User: How does this starting nanobody sit on its target, a DUF1878 domain-containing protein from an unclassified Exiguobacterium?

Target: MQKELELLKYQITLLKQMVNIDEMPFNDFLIDHDISKEQHKWIIDVMKILNYRFSYVKDSTDDYYNSVTDQFLEDYQFTGIDFNQFFEIKLPTFKEFDAVISKNLPADMENLYILTVMKNQKMFKELCTHLIDDSKN

Nanobody: QVQLVESGGGLVQPRGSLRLSCAASGFISDFKFISWYRQAPGKEREMVSTIFIKSGSTNYSDSVKGRFTISRDNAKNTVYLHMNSLKPEDTAVYYCNAFSFGENPWGQGTQVTVSS

Folding the sequences together gives this model.
Amino acid sequence: MQKELELLKYQITLLKQMVNIDEMPFNDFLIDHDISKEQHKWIIDVMKILNYRFSYVKDSTDDYYNSVTDQFLEDYQFTGIDFNQFFEIKLPTFKEFDAVISKNLPADMENLYILTVMKNQKMFKELCTHLIDDSKN
Amino acid sequence: QVQLVESGGGLVQPRGSLRLSCAASGFISDFKFISWYRQAPGKEREMVSTIFIKSGSTNYSDSVKGRFTISRDNAKNTVYLHMNSLKPEDTAVYYCNAFSFGENPWGQGTQVTVSS
Repeated sequence: MQKELELLKYQITLLKQMVNIDEMPFNDFLIDHDISKEQHKWIIDVMKILNYRFSYVKDSTDDYYNSVTDQFLEDYQFTGIDFNQFFEIKLPTFKEFDAVISKNLPADMENLYILTVMKNQKMFKELCTHLIDDSKN
Repeated sequence: QVQLVESGGGLVQPRGSLRLSCAASGFISDFKFISWYRQAPGKEREMVSTIFIKSGSTNYSDSVKGRFTISRDNAKNTVYLHMNSLKPEDTAVYYCNAFSFGENPWGQGTQVTVSS
């Protein structure tokens, strides 16, 4: 078990040397910070909610958003998030992002860096730009 | 729109208890979750406790965990907040909120004062 794990870590290091990491900074972040599959899904699921709110979908009774928020509750209702505030269709802030994302990430994580690497990998680009700019207020 | 009416607030001594009620004019089963909030003078409104209607699961803020209990009575369309071991810092107006898409009513609030 321990020897098998060390072999896998070495093989991952070799694979990282074979790819252009500069084009995949979010994936590099996930590897470098030992982000679990569950933490990766958490980051994506939070960003999906915030991106929907950022886009200002006009019909708040949209079945898609209702379905996405139902799935979010099913997965994360025990996190202690203020869901009334989190699901409100309103322009998201960096302070809100930082508080929410931290619920399931290590306490010493620099959450602004998550936005930077996602933006540089063209994931949620407009949302990330907005949140990075809002962090300077 | 469903209306929410809070009751049960009052003046209480430290370490005392109160039970707040949130009576709905419609079915609480139509909501995703129902929460208690509180707002002390000069402070932002904060979430205290939430009950998720479908699962029956409950959440609490760290400041009230172990002292407050949220519960419901579906037949009466009422949610309760049982408050024990009250402290002066629990002094606030307590609000009830119910959430669904298309309907997100707030109650008018009930004052809780814990004497110092």

Reply: All structures and outcomes here are computed predictions, not laboratory measurements. Numbering is sequential along each chain.

The nanobody covers a mostly helical patch. Its Phe33, Phe52 and Phe99, one from each CDR loop, lie over target Leu73, Phe83 and Phe87, while its Lys32 pairs with target Asp70. CDR2 hydrogen-bonds to target Gln77, and framework residues Tyr37 and Met47 meet target Asp82. Each variant is compared with the parent, the best design so far.

User: What does Lys32→Arg + Asn59→Tyr do to the nanobody?

Reply: In CDR1, Lys32 forms the salt bridge to target Asp70, hydrogen-bonds to Asn66 and rests against Leu73. In CDR2, Asn59 bonds to the backbone of target Gln77. The pair is expected to reduce affinity sharply. No reliable pose emerges; either larger side chain may disrupt a closely fitted polar contact.

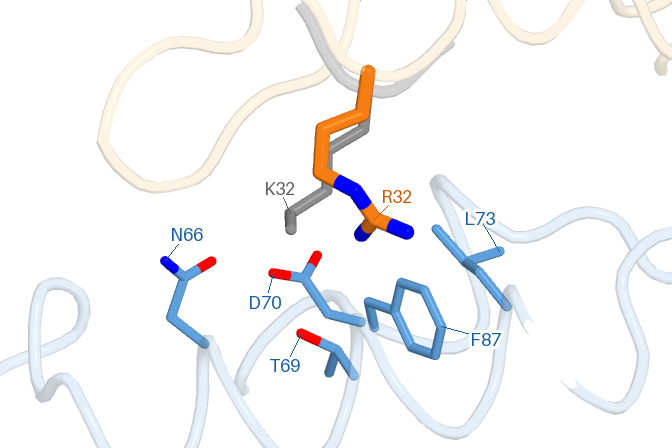
Lys32→Arg overlaid on the parent's pose near target Asn66, Asp70 and Leu73, with the old side chain gray, the new orange and target residues blue. Here and below, any dashes link polar atoms that lie close in one sampled model; the discussion ignores those that don't recur across predictions.

User: What about Ser57→Asn?

Reply: Ser57 in CDR2 hydrogen-bonds to target Gln77 and touches Phe78. The predicted effect is neutral, so the parent stays. Asparagine keeps the bond but loses the Phe78 contact, suggesting that this contact contributes little.

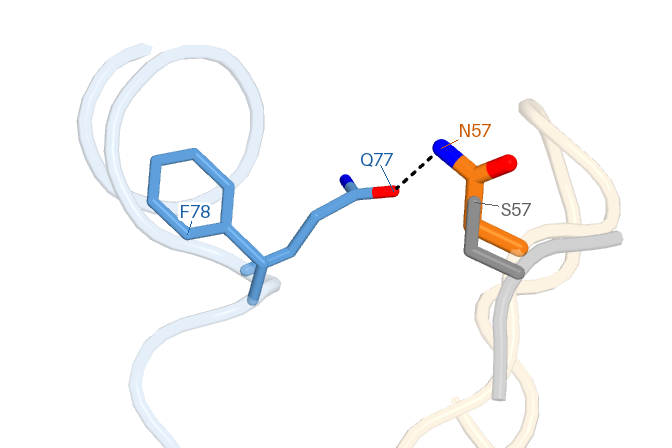
Ser57→Asn beside target Gln77 and Phe78.

User: And Asn97→Tyr?

Reply: Asn97 in CDR3 only grazes target Asn84. This substitution is expected to hurt badly. The nanobody has no dependable placement, and so faint an original contact does not explain why.

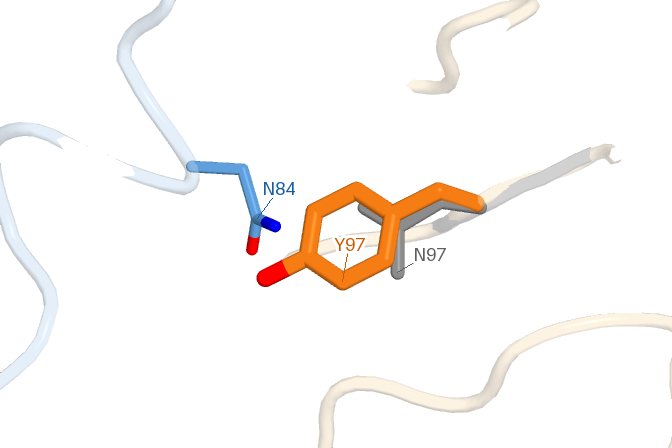
Asn97→Tyr overlaid on the parent's pose near target Asn84.

User: How does Asn97→Phe + Phe99→Tyr fare?

Reply: Asn97 brushes target Asn84, while its CDR3 neighbor Phe99 lies against both Asn84 and Phe87. Predicted affinity is about unchanged, and neither substitution is kept.

Phe97 now contacts target Asn84, and Tyr99 retains only Phe87. The hydrogen bond to Asn84 passes from binder Asn104 to Tyr37, and binder Phe101 reaches target Asp62, so gains and losses may cancel. A ring can apparently fit at 97, at least in this combination.

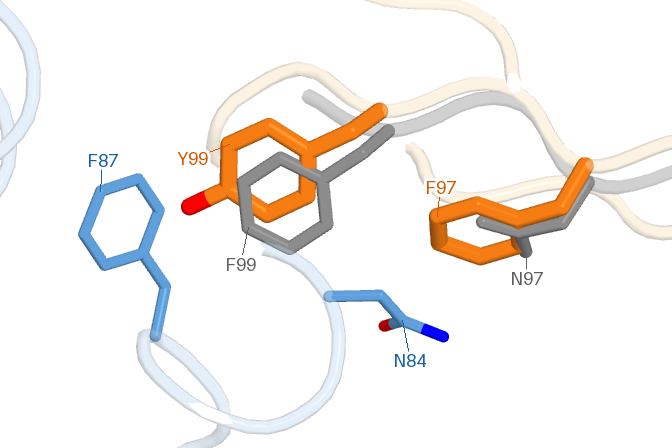
Asn97→Phe + Phe99→Tyr beside target Asn84 and Phe87.

User: What happens with Ser57→Met + Phe99→Tyr?

Reply: Ser57 bonds to target Gln77 and touches Phe78; Phe99 meets target Asn84 and Phe87. Together the substitutions are expected to enhance affinity, and this variant becomes the parent.

Met57 lies along target Gln77 and Phe78 without the hydrogen bond, Tyr99 stays against Phe87, and binder Asn59 gains contact with target Gly80. Flexible methionine may fit that surface well, or tyrosine may suit its surroundings better, but this variant cannot separate them.

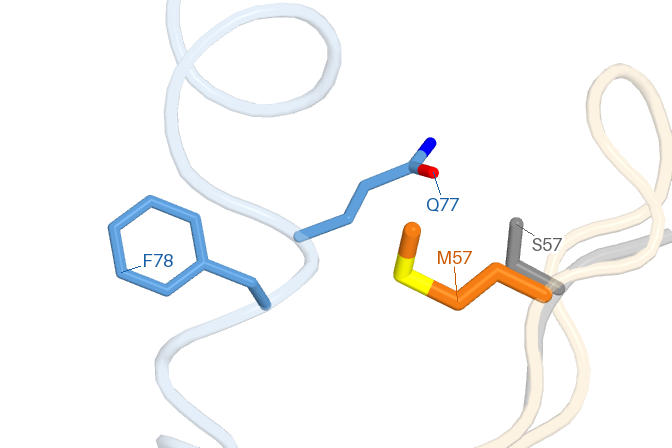
Ser57→Met beside target Gln77 and Phe78.

User: What about Ser55→Asp?

Reply: Ser55 in CDR2 hydrogen-bonds to target Gln77. The substitution is expected to help, and it joins Met57 and Tyr99 in the parent. Asp55 only skims Gln77, so direct contacts do not explain the gain.

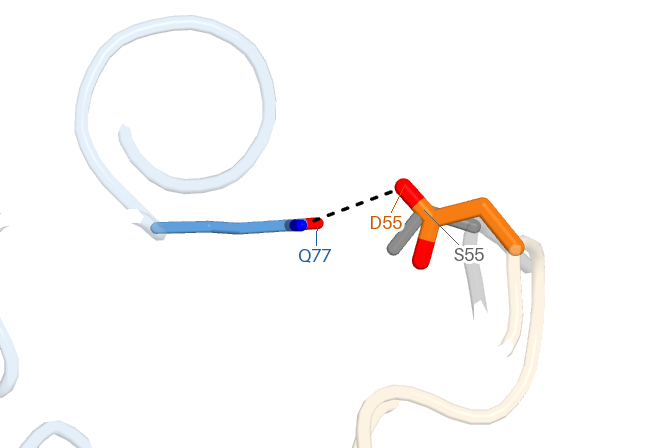
Ser55→Asp beside target Gln77.

User: And Phe52→Gln + Asp55→Asn?

Reply: Phe52 in CDR2 sits against target Leu73, Gln77 and Phe83, while Asp55 hardly reaches Gln77. The predicted effect is strongly negative. Gln52 still touches target Leu73 and Gln77 and adds a hydrogen bond to the latter, but loses Phe83. Asn55 remains peripheral. The new bond probably cannot replace aromatic packing, though losing the charge at 55 may also matter.

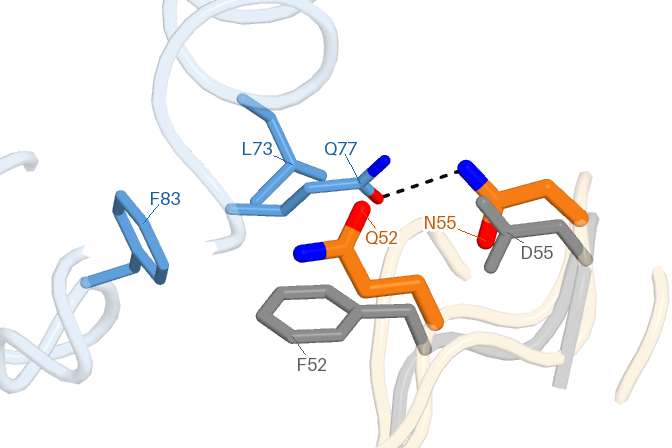
Phe52→Gln + Asp55→Asn beside target Leu73, Gln77 and Phe83.

User: What does Lys32→Ser + Asp55→Trp do?

Reply: Lys32 engages target Asn66, Asp70 and Leu73; Asp55 grazes target Gln77. This variant is expected to reduce affinity greatly. It yields no trustworthy pose. Short, neutral serine cannot form the salt bridge, a plausible cause, although the bulky tryptophan may contribute.

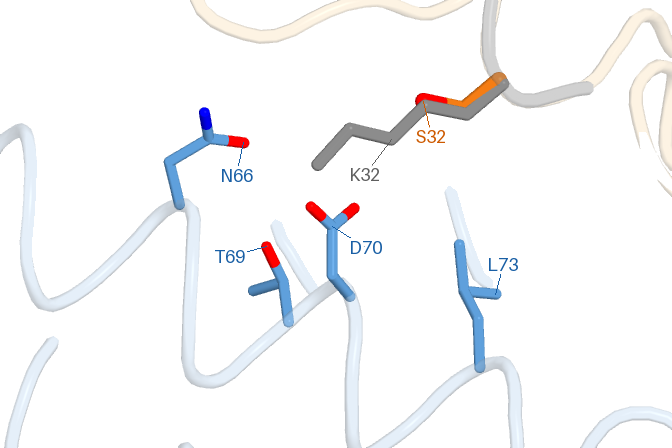
Lys32→Ser overlaid on the parent's pose near target Asn66, Asp70 and Leu73.

User: How about Lys54→Leu + Phe101→Tyr?

Reply: Lys54 in CDR2 lightly touches target Glu74, and in this parent Phe101 of CDR3 rests on target Asp62, Tyr65 and Asn66. The pair is expected to hurt severely. The nanobody shifts, placing Tyr101 against target His40 and Lys41, while Leu54 finds no consistent partner. Either the lost charge or the added hydroxyl might disfavor the original arrangement.

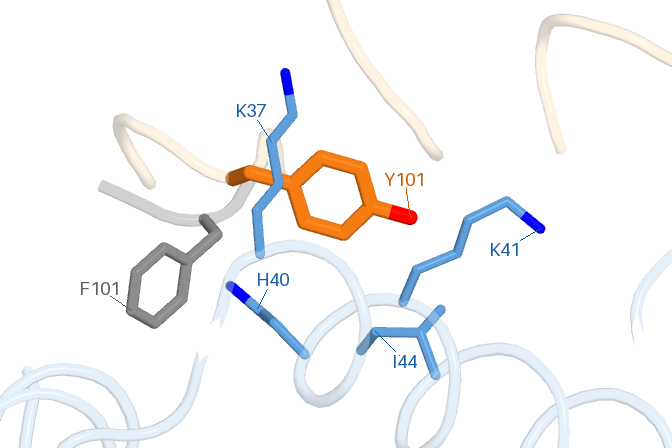
Phe101→Tyr near target His40 and Lys41, with the parent overlaid on the variant's pose.

User: What about Phe52→Thr + Asp55→Thr?

Reply: Phe52 spans target Leu73, Gln77 and Phe83, with Asp55 at the fringe of Gln77. A large negative effect is predicted. Thr52 loses target Phe83 and scarcely reaches the other two, and Thr55 stays marginal. Binder Asn59 gains packing with target Gln77 and a bond to the Gly80 backbone, apparently too little compensation. Threonine is probably too short to replace the ring.

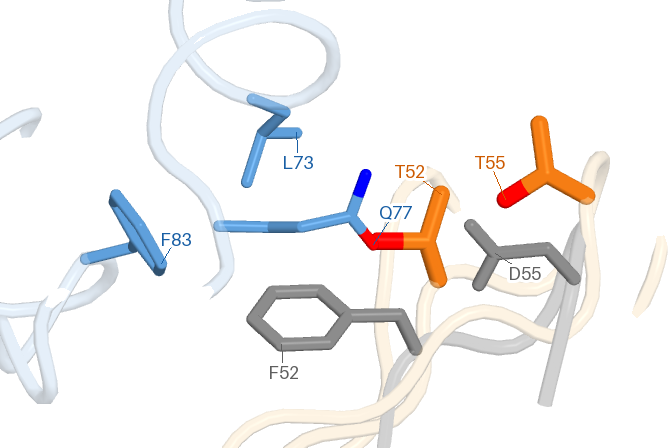
Phe52→Thr + Asp55→Thr beside target Leu73, Gln77 and Phe83.

User: And Phe33→His?

Reply: Phe33 in CDR1 nestles among target Leu73, Phe83, Asn84 and Phe87. This substitution alone is expected to reduce affinity sharply. No convincing pose remains. Histidine is aromatic but smaller and more polar, and burying its nitrogens in this largely hydrophobic patch is likely costly.

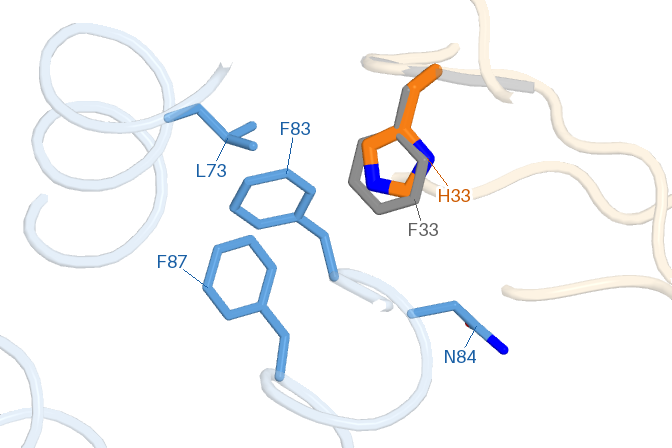
Phe33→His overlaid on the parent's pose near target Leu73, Phe83, Asn84 and Phe87.

User: What happens with Phe33→Asn + Tyr99→Leu?

Reply: Phe33 occupies that same patch, and Tyr99 leans on target Phe87. The predicted effect is heavily negative. The binding geometry becomes uncertain. A polar residue at 33 may again be responsible, but both rings contacting target Phe87 disappear together.

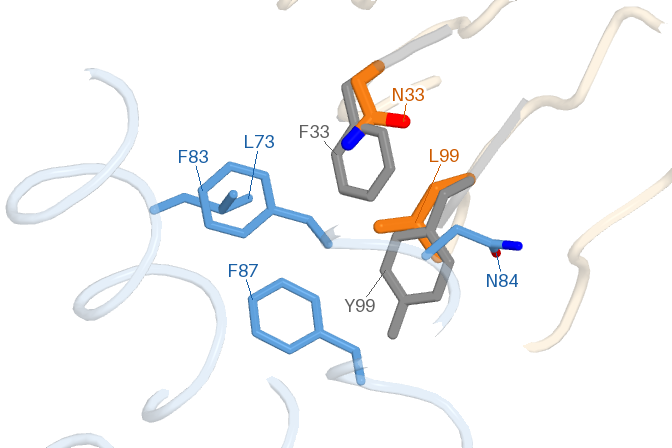
Phe33→Asn + Tyr99→Leu overlaid on the parent's pose near target Leu73, Phe83 and Phe87.

User: How does Tyr99→Phe fare?

Reply: Tyr99 contacts target Phe87. Restoring the starting residue is expected to hurt, so tyrosine stays. Phe99 also contacts Phe87. This isolates a benefit from the hydroxyl in this parent, although the contacts do not reveal its source.

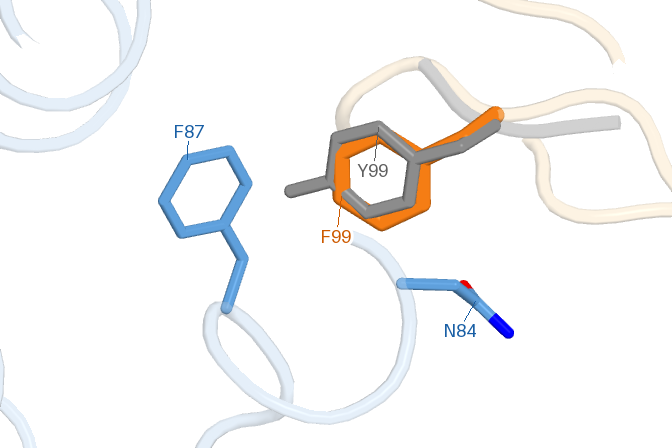
Tyr99→Phe beside target Asn84 and Phe87.

User: What about Lys32→Leu + Phe52→Asn?

Reply: Lys32 bonds to target Asn66 and Asp70, Phe52 meets target Gln77 and Phe83, and both touch Leu73. The combination is expected to reduce affinity drastically. The nanobody cannot be placed reliably. Removing a salt bridge and a hydrophobic ring could each be damaging, and their shares are unknown.

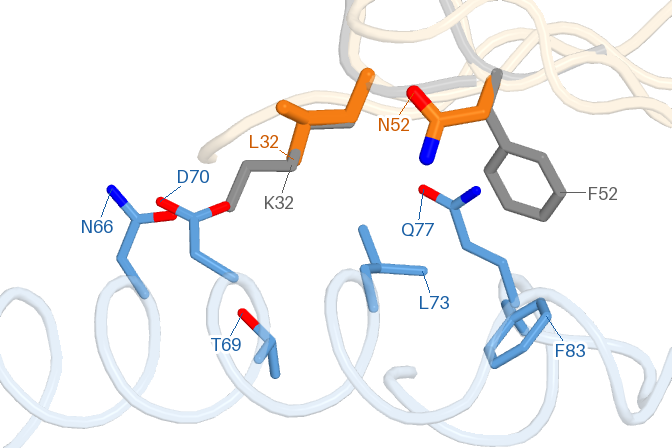
Lys32→Leu + Phe52→Asn overlaid on the parent's pose near target Asp70, Leu73, Gln77 and Phe83.

User: And Phe101→Gln?

Reply: Phe101 lies across target Asp62, Tyr65 and Asn66. Here the predicted effect is negative. Gln101 touches and hydrogen-bonds to Asn66 but loses the other two, suggesting that broad coverage of this helix is worth more than one polar bond.

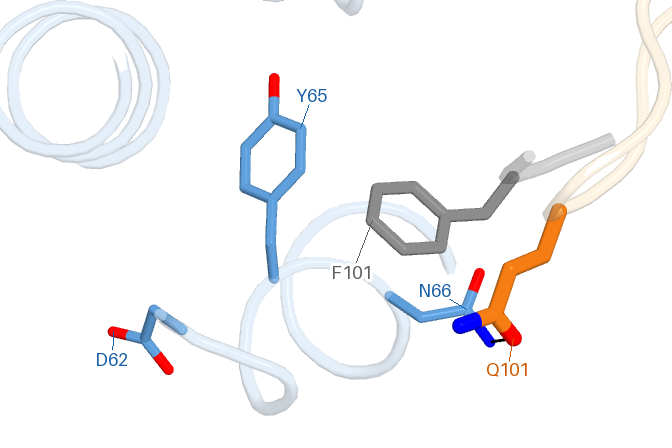
Phe101→Gln beside target Asp62, Tyr65 and Asn66.

User: What does Met57→His + Phe101→Lys do?

Reply: In this parent Met57 only brushes target Gln77, while Phe101 covers target Asp62, Tyr65 and Asn66. These substitutions are expected to hurt greatly. No credible pose results. Losing the ring at 101 probably contributes, as with glutamine, but the new charge or His57 could add to the damage.

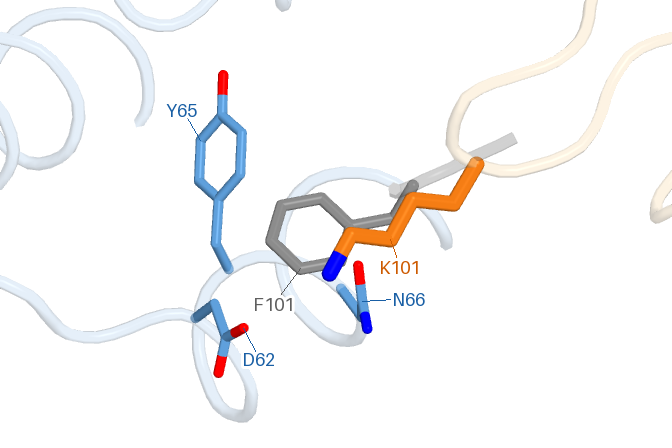
Phe101→Lys with target Asp62, Tyr65 and Asn66.

User: How about Phe52→Gln + Met57→Thr?

Reply: Phe52 contacts target Leu73, Gln77 and Phe83, and Met57 skims Gln77. The effect is predicted to be strongly negative. Both new residues touch and hydrogen-bond to target Gln77, and binder Phe101 gains target Ile89, but position 52 loses Leu73 and Phe83. Again, extra polar bonds seem a poor exchange for hydrophobic contact.

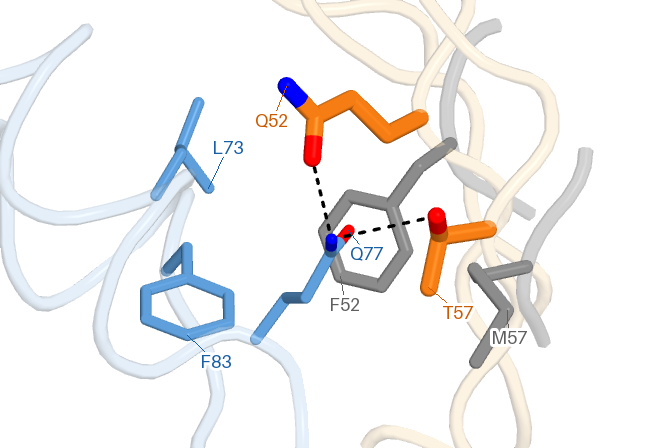
Phe52→Gln + Met57→Thr beside target Leu73, Gln77 and Phe83.

User: And Lys32→Arg + Phe101→Trp?

Reply: Lys32 engages target Asn66, Asp70 and Leu73; Phe101 meets target Asp62, Tyr65 and Asn66. This pair is expected to reduce affinity steeply. There is no well-defined pose. Charge and aromatic character are preserved, so size or shape may be the problem at either position.

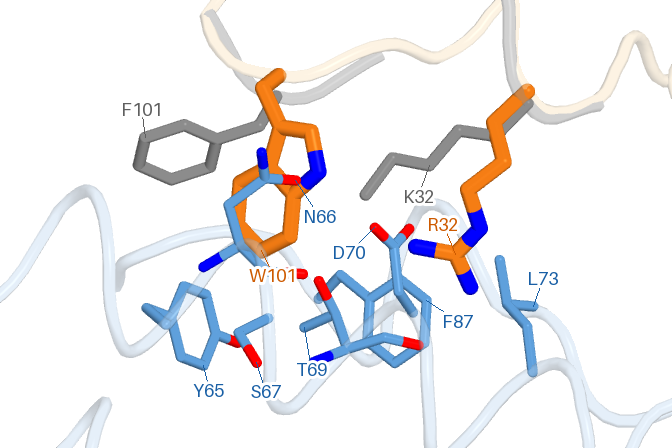
Lys32→Arg + Phe101→Trp overlaid on the parent's pose near target Tyr65, Asn66, Asp70 and Leu73.

User: Which design comes out best overall?

Reply: It is the one carrying Ser55→Asp + Ser57→Met + Phe99→Tyr: QVQLVESGGGLVQPRGSLRLSCAASGFISDFKFISWYRQAPGKEREMVSTIFIKDGMTNYSDSVKGRFTISRDNAKNTVYLHMNSLKPEDTAVYYCNAYSFGENPWGQGTQVTVSS

Together these substitutions are expected to enhance affinity greatly over the start, with moderate confidence in the modelled interface.

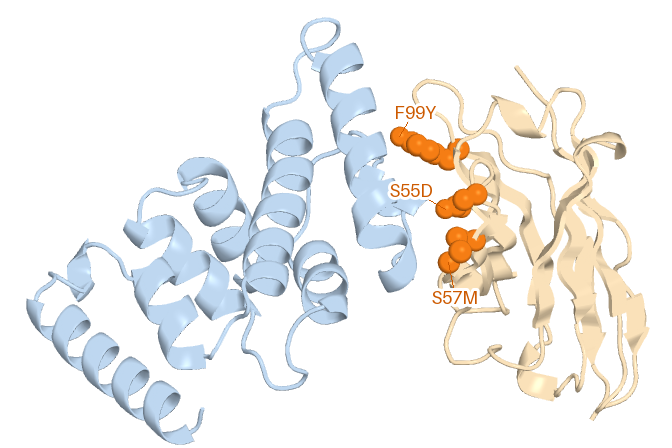
The whole final complex, with the target pale blue, the nanobody pale orange and the substituted side chains as orange spheres.

User: What does this target want from a binder?

Reply: The predictions favor phenylalanines at binder positions 33 and 52 over the patch formed by target Leu73, Phe83 and Phe87, another at 101 against target Tyr65, and lysine at 32 beside target Asp70. Single substitutions support Phe33 and Phe101, whereas the case for Lys32 and Phe52 rests on paired ones. Around this core, the best model retains binder Tyr37 and Met47 at target Asp82, Asn59 at the target's Gln77 backbone, and Asn104 at target Asn84.

They also favor tyrosine at 99 and aspartate at 55, with methionine at 57 carried along but never tested alone. They argue against smaller or polar replacements for the three phenylalanines, even when a hydrogen bond is gained, and against combinations that replace Lys32, even with arginine.